Scientist: The target is a DUF2187 domain-containing protein from Sporosarcina, with this sequence: MKELIRLAFPRKDRPISDFVASRYVDEVISFNRNQHEVSGTIHKILENSVIVKISEADAEQIGAASNMTVVAHKNYTVE

The starting minibinder is: ILDTLDNIFGQAEGMGPYELANRIEQALIRAGERRLLRVFRRGFRRAKRKARREGLSAEQLKQLIISVLRTLRVMAAMQ

Predicted complex (target, then binder):
């Protein structure tokens, strides 16, 4: 048995890191885009990224077409 | 479709630019996402033209395609 858990029991799956597992909808995050630091709130959590709501002012500043954008989990920090 | 595009993004590090583009295009075709497919095809054509005009590397072309993929993910999130 390569790993006890895999062969005798359901495999323990870790598709999301501990950092990502702690994220929640409406959490405030910060990221850099186009040389601006932007804060936004998590709208949706995906396996590799979050969909983030940002202010209309920030969207204009970073050249976004809408008040939402996508940020990879490696590219933002939490308060 | 959003989850599919997010998964393609998560795998993009291991792909060349043309493999990445093919994965995105095929996912959009498979999902019947006609508007997103049109946006992707235009964005990819522009990326290829820019890469040719400016002598960009394969990695630089891939980064342009990833930028198009971000646009698609925002659009999908807003549908």
């Amino acid at each position: 048995m390569k790993e006890l858990i895999r062969l005798a029991f359901p495999r323990k799956d870790r598709p999301i890191s501990d950092f990502v597992a702690s994220r929640y909808v409406d959490e405030v995050i910060s990221f850099n885009r186009n040389q601006h630091e932007v804060s936004g709130t998590i709208h949706k959590i995906l396996e590799n990224s979050v969909i983030v709501k940002i202010s209309e002012a920030d969207a204009e500043q970073i050249g976004a077409a809408s008040n939402m954008t996508v940020v990879a989990h490696k590219n933002y920090t939490v308060e | 479709i959003l989850d599919t595009l997010d998964n393609i993004f998560g795998q993009a590090e291991g792909m060349g630019p043309y493999e990445l583009a093919n994965r995105i295009e095929q996912a959009l075709i498979r999902a019947g996402e006609r508007r997103l497919l049109r946006v992707f095809r235009r964005g990819f054509r522009r990326a290829k033209r820019k890469a040719r005009r400016e002598g960009l590397s394969a990695e630089q072309l891939k980064q342009l395609i990833i930028s198009v993929l971000r646009t698609l993910r925002v659009m999908a999130a807003m549908q």

Colleague: Every structure and effect we discuss comes from a computer prediction, not a measurement.

Scientist: The first mutant has N7->F and V74->I. Binder N7 grazes target E47 and N48, while V74 rests against target T69. Do these changes leave affinity intact?

Colleague: No, predicted affinity drops sharply. F7 and I74 keep much the same contacts, and binder R73 even gains a hydrogen bond to target S49. Both side chains are bigger, but the contacts don't explain the loss.

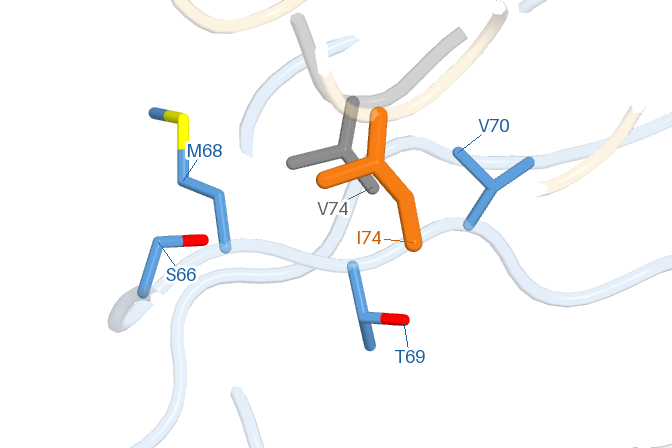
Binder V74->I near target M68, T69 and V70, with the old side chain gray, the new one orange and target residues blue. Dashes in these pictures mark polar contacts in a single prediction; the text follows the consensus of the predictions, so the two can differ.

Scientist: The running best is still the start. Its D6 hydrogen-bonds to the target's backbone at E47, N48 and S49, and to the latter two side chains. Its R70 lies against target R33, another positive residue. With D6->Y and R70->W, which way would binding move?

Colleague: Far downward, most likely, and no reliable bound arrangement emerges. A compact carboxylate can accept several hydrogen bonds from a loop, which tyrosine probably cannot reproduce, though the tryptophan may also contribute.

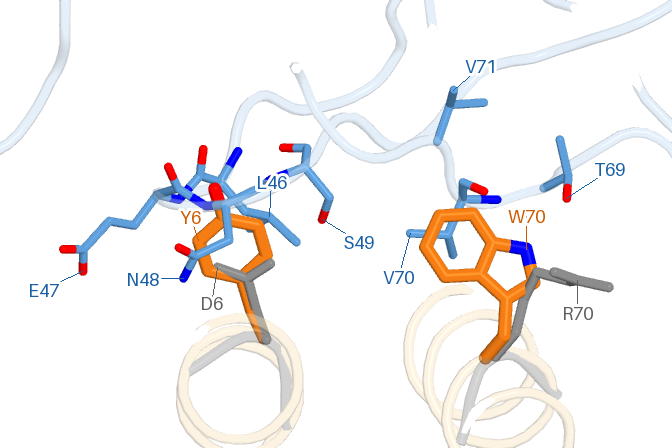
Binder D6->Y and R70->W, laid onto the earlier pose, near target E47, N48, S49 and V70.

Scientist: Is R70->W paired with L2->V a gain-of-affinity combination? Binder L2 nestles against target L46 and I51, and R70 against R33.

Colleague: No, it greatly reduces predicted affinity, again leaving the binder's placement uncertain. Valine may be too short for that hydrophobic patch, or the tryptophan shared by both mutants may fit poorly.

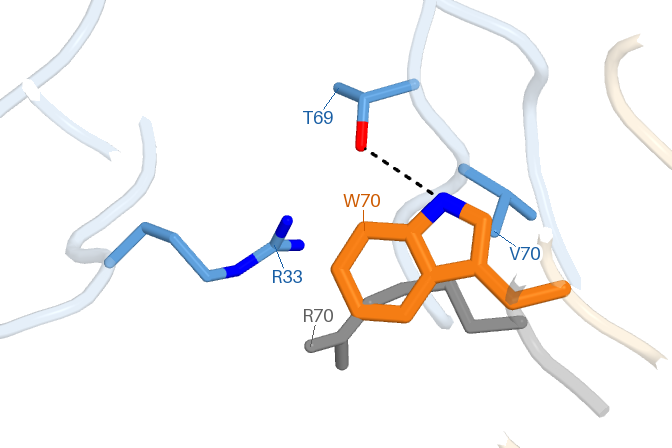
Binder R70->W beside target R33, T69 and V70.

Scientist: Take R70->L and A77->V, where binder R70 meets target R33 and A77 touches target I51. True or false: this mutant binds less tightly than the running best.

Colleague: True, it is predicted to bind less tightly. V77 reaches target M68 as well as I51, but L70 only brushes R33 and V70, and binder L2 loses L46 and I51. Those packing losses may outweigh any relief from removing the like charge.

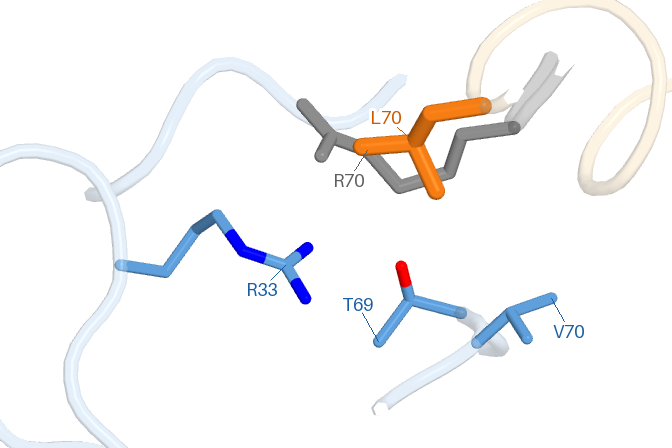
Binder R70->L beside target R33, T69 and V70.

Scientist: Would L2->I with F9->D make the binder better? L2 contacts target L46 and I51, and F9 sits against target A72.

Colleague: Probably not; it looks much worse, with no convincing complex. Aspartate puts a charge where a ring meets a nonpolar residue, which is plausibly costly. Isoleucine's different branching could matter too.

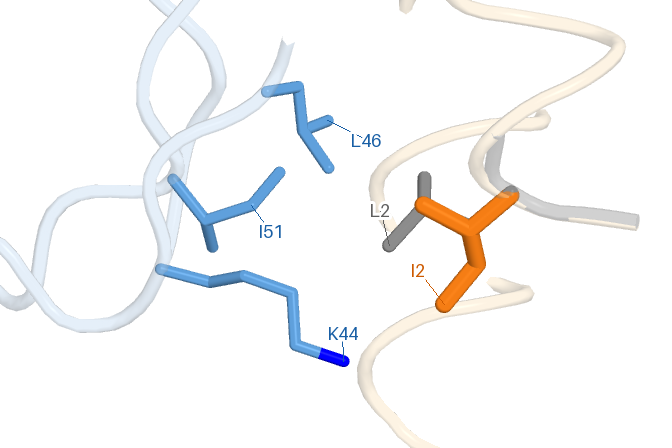
Binder L2->I, laid onto the earlier pose, near target K44, L46 and I51.

Scientist: Binder R70 leans on target R33, and V74 on target T69. Does affinity survive R70->S with V74->T?

Colleague: No, computed affinity falls steeply, and the binder finds no dependable position. Serine gives up arginine's reach, while threonine swaps a methyl for a hydroxyl. Either could weaken the packing along this helix.

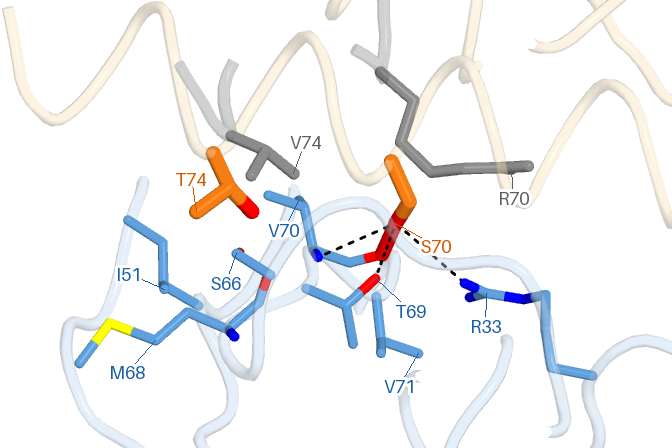
Binder V74->T and R70->S near target R33, M68, T69 and V70.

Scientist: Suppose the running best acquires R70->E and A77->S, altering the binder residues that touch target R33 and I51, respectively. Where would binding go?

Colleague: Well down, most likely. Glutamate might seem a natural partner for R33, but there is no trustworthy bound structure to show such a pairing. The loss could come from either change.

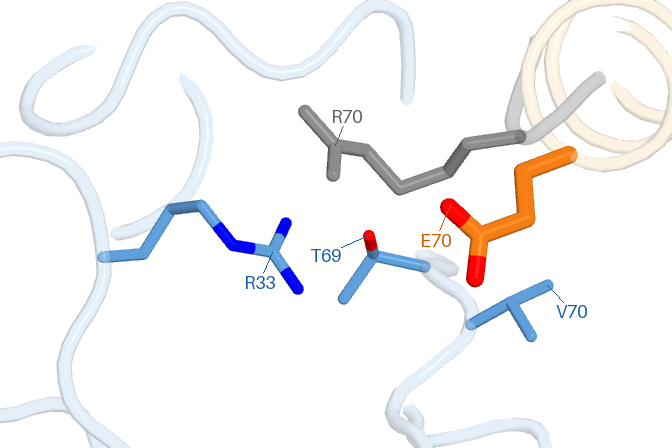
Binder R70->E beside target R33, T69 and V70.

Scientist: Do F44->Y and A77->D bring a gain in affinity? Binder F44 has no lasting contact with the target, and A77 touches target I51.

Colleague: Yes, predicted affinity improves, making this the running best. D77 keeps I51, hydrogen-bonds to target H43 and forms a salt bridge with target K44. Binder F9 adds packing against S49 and V70, and binder E13 pairs with target K74, although M78 loses its packing on target S66. Y44 stays off the interface, so the aspartate's complementary charge is the likelier cause, though it isn't tested alone.

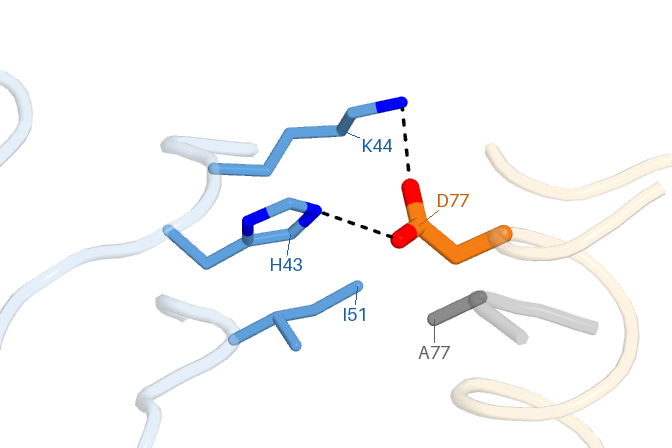
Binder A77->D beside target H43, K44 and I51.

Scientist: Binder D77 now engages target H43, K44 and I51, while R70 contacts target R33 and V70. True or false: adding R70->D and D77->Q loosens binding.

Colleague: True, the predicted binding is weaker. Q77 keeps the hydrogen bond to H43 but, being neutral, loses the K44 salt bridge. D70 merely skims V70 and never pairs with R33, and binder F9 slips off S49 and V70. Lost charge pairing and lost packing may both count.

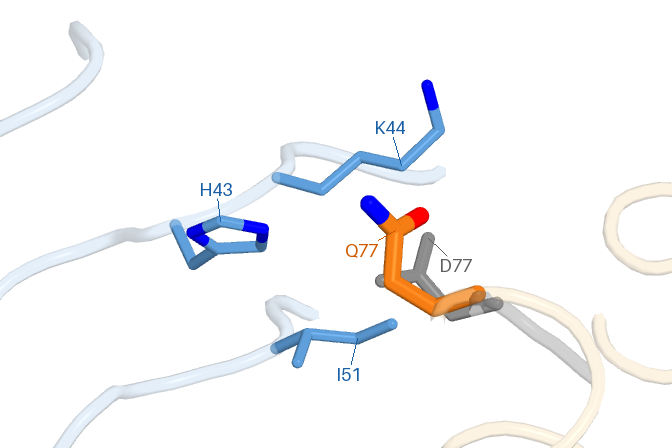
Binder D77->Q beside target H43, K44 and I51.

Scientist: In the running best, L2 touches target K44 and L46, and F9 covers target S49, V70 and A72. Would L2->K with F9->M be an improvement?

Colleague: Probably not; it looks far worse. K2 brings a positive charge close to K44, M9 contacts only V70, and binder D6 loses part of its hold on the target loop. Repulsion and the loss of a broad ring may together unsettle the first helix.

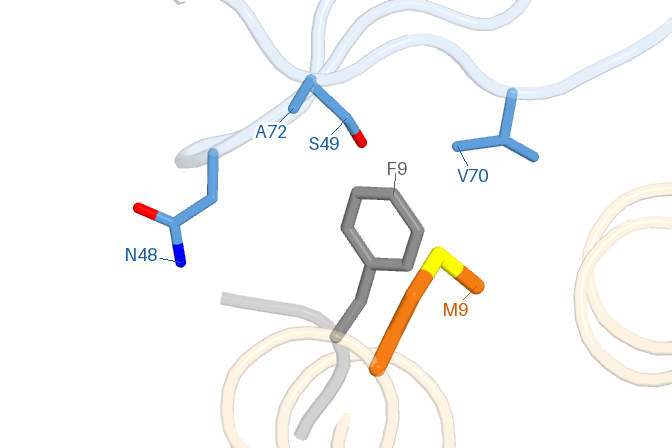
Binder F9->M near target N48, S49, V70 and A72.

Scientist: Do F9->T and R73->W preserve affinity? Binder F9 spans target S49, V70 and A72, while R73 hydrogen-bonds to S49 and lies against V70.

Colleague: No, modelled affinity drops heavily, and the binding arrangement becomes uncertain. Threonine probably covers too little surface, and rigid tryptophan may be unable to reach S49 as flexible arginine does.

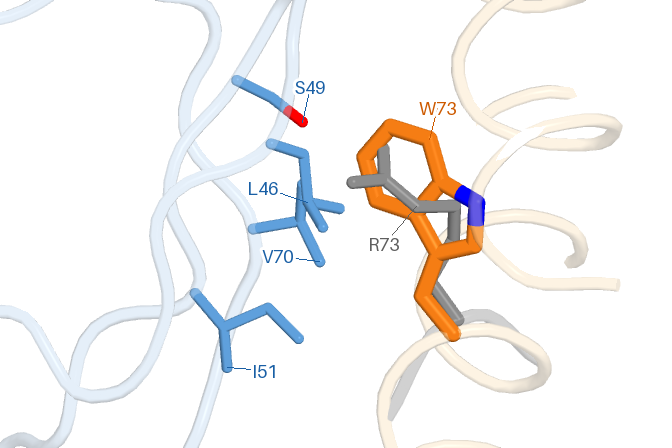
Binder R73->W near target L46, S49, I51 and V70.

Scientist: Imagine the running best with P17->A and D77->L. Binder P17 makes no consistent target contact, while D77 meets target H43, K44 and I51. Which direction does binding take?

Colleague: Sharply downward, most likely, with no credible docking. Leucine might suit I51, but it offers neither a hydrogen bond to H43 nor a charge for K44. Removing the proline could also affect the binder's fold.

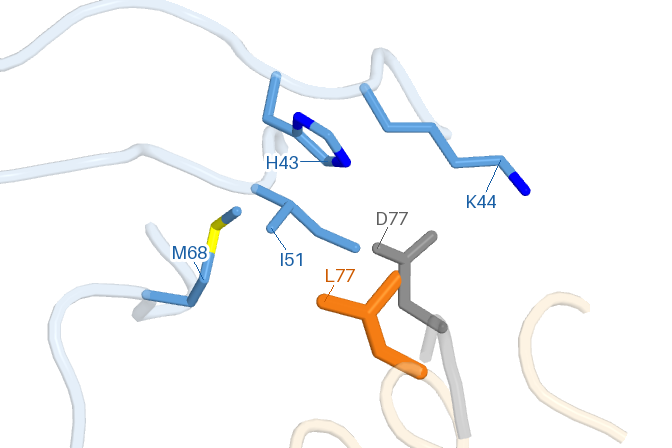
Binder D77->L near target H43, K44, I51 and M68.

Scientist: Does combining R70->Q with D77->A raise affinity? Binder R70 rests on target R33 and V70, and D77 on target H43, K44 and I51.

Colleague: No, predicted affinity is much lower. Q70 has no stable contact, and A77 touches only I51. Binder F9 loses S49 and V70, and E13 loses its salt bridge to target K74. Undoing the aspartate seems to undo the contacts that came with it, though Q70 may share responsibility.

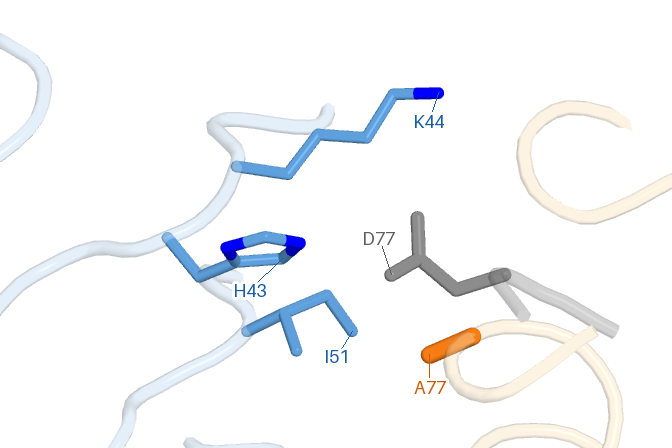
Binder D77->A beside target H43, K44 and I51.

Scientist: Next come Q11->A and E33->Q, at binder positions with no regular target contact. True or false: this mutant binds less tightly than the running best.

Colleague: False; it is predicted to bind more tightly and becomes the running best. Neither new residue engages the target, and some contacts disappear, including binder F9's with target S49 and L2's with target K44. The contacts don't explain the gain. Alanine may stabilize the first helix, but that is conjecture.

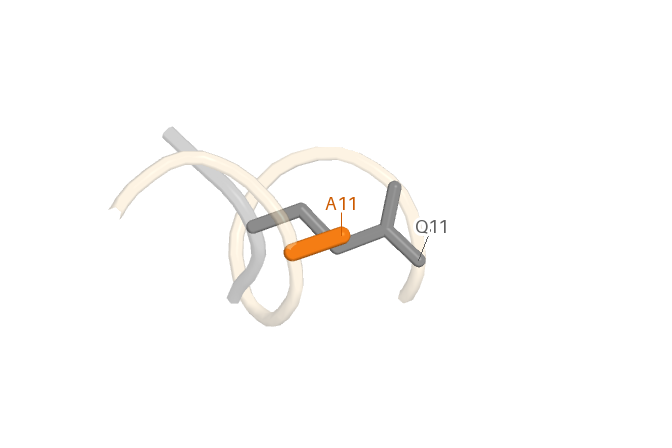
Binder Q11->A, with no target residue near enough to draw.

Scientist: Would L2->S with D6->T help? Binder L2 sits against target L46 and I51, and D6 hydrogen-bonds to target E47, N48 and S49.

Colleague: Probably not; it looks much worse, and no well-defined complex appears. Serine lacks leucine's hydrophobic bulk, and threonine's single hydroxyl is unlikely to replace the carboxylate's hydrogen bonds. The first helix may lose two footholds at once.

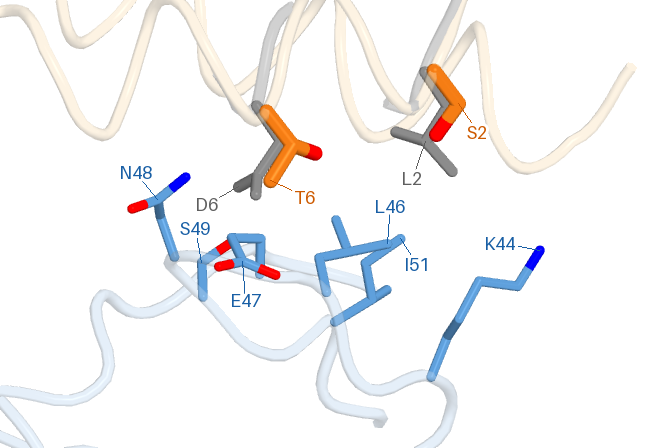
Binder D6->T and L2->S, laid onto the earlier pose, near target L46, E47, N48, S49 and I51.

Scientist: Is affinity maintained with R73->K and M78->I? Binder R73 hydrogen-bonds to target S49 and touches V70, while M78 only grazes target S66.

Colleague: Predicted affinity actually increases, so both changes are kept. K73 retains arginine's contacts, and I78 makes no persistent one. Binder F9 settles against S49 and V70 again, and D77 packs against target K44. Slimmer lysine may leave F9 more room, but the two changes can't be separated.

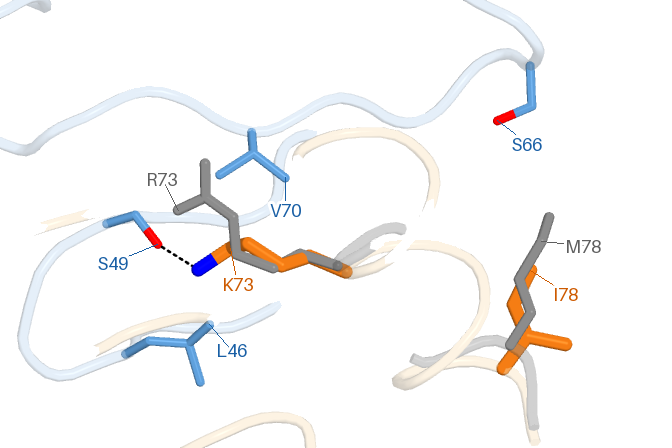
Binder R73->K and M78->I near target L46, S49, S66 and V70.

Scientist: Which design comes out best overall?

Colleague: That last mutant, which carries Q11->A, E33->Q, F44->Y, R73->K, A77->D and M78->I. It is predicted to bind far better than the start, with a confidently modelled interface. Its sequence is: ILDTLDNIFGAAEGMGPYELANRIEQALIRAGQRRLLRVFRRGYRRAKRKARREGLSAEQLKQLIISVLRTLKVMADIQ

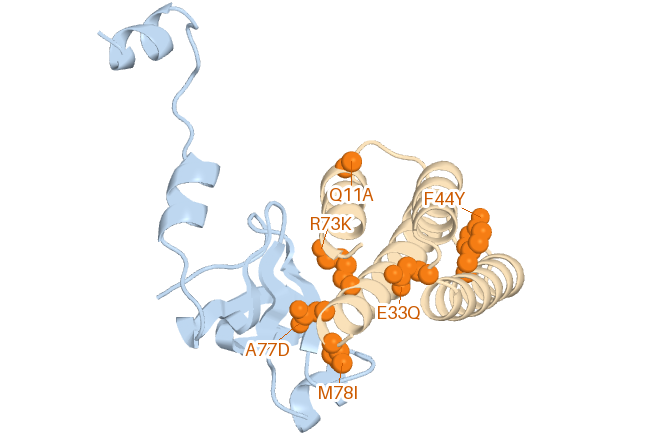
The final complex, with the target pale blue, the binder pale orange and side chains that differ from the start as orange spheres.

Scientist: So what does this target want from a binder?

Colleague: The predictions favor two helices combining hydrophobic packing with well-placed carboxylates. On the binder's first helix, L2 covers target L46 and I51, D6 hydrogen-bonds to the stretch from E47 to S49, and the F9 ring spans S49, V70 and A72. Nearby, binder E13 pairs with target K74.

On the fourth helix, they favor D77 for target H43 and K44, V74 against M68 and T69, and a long, flexible side chain such as lysine at 73 for S49 and V70. They also favor keeping binder R70 despite its like charge with target R33, perhaps for its reach and packing.

Mutants fare worse when they shrink or charge positions 2 and 9, replace D6, remove the charge at 77, or put tryptophan at 70 or 73. Since every mutant carries two changes, these preferences for single positions remain inferences.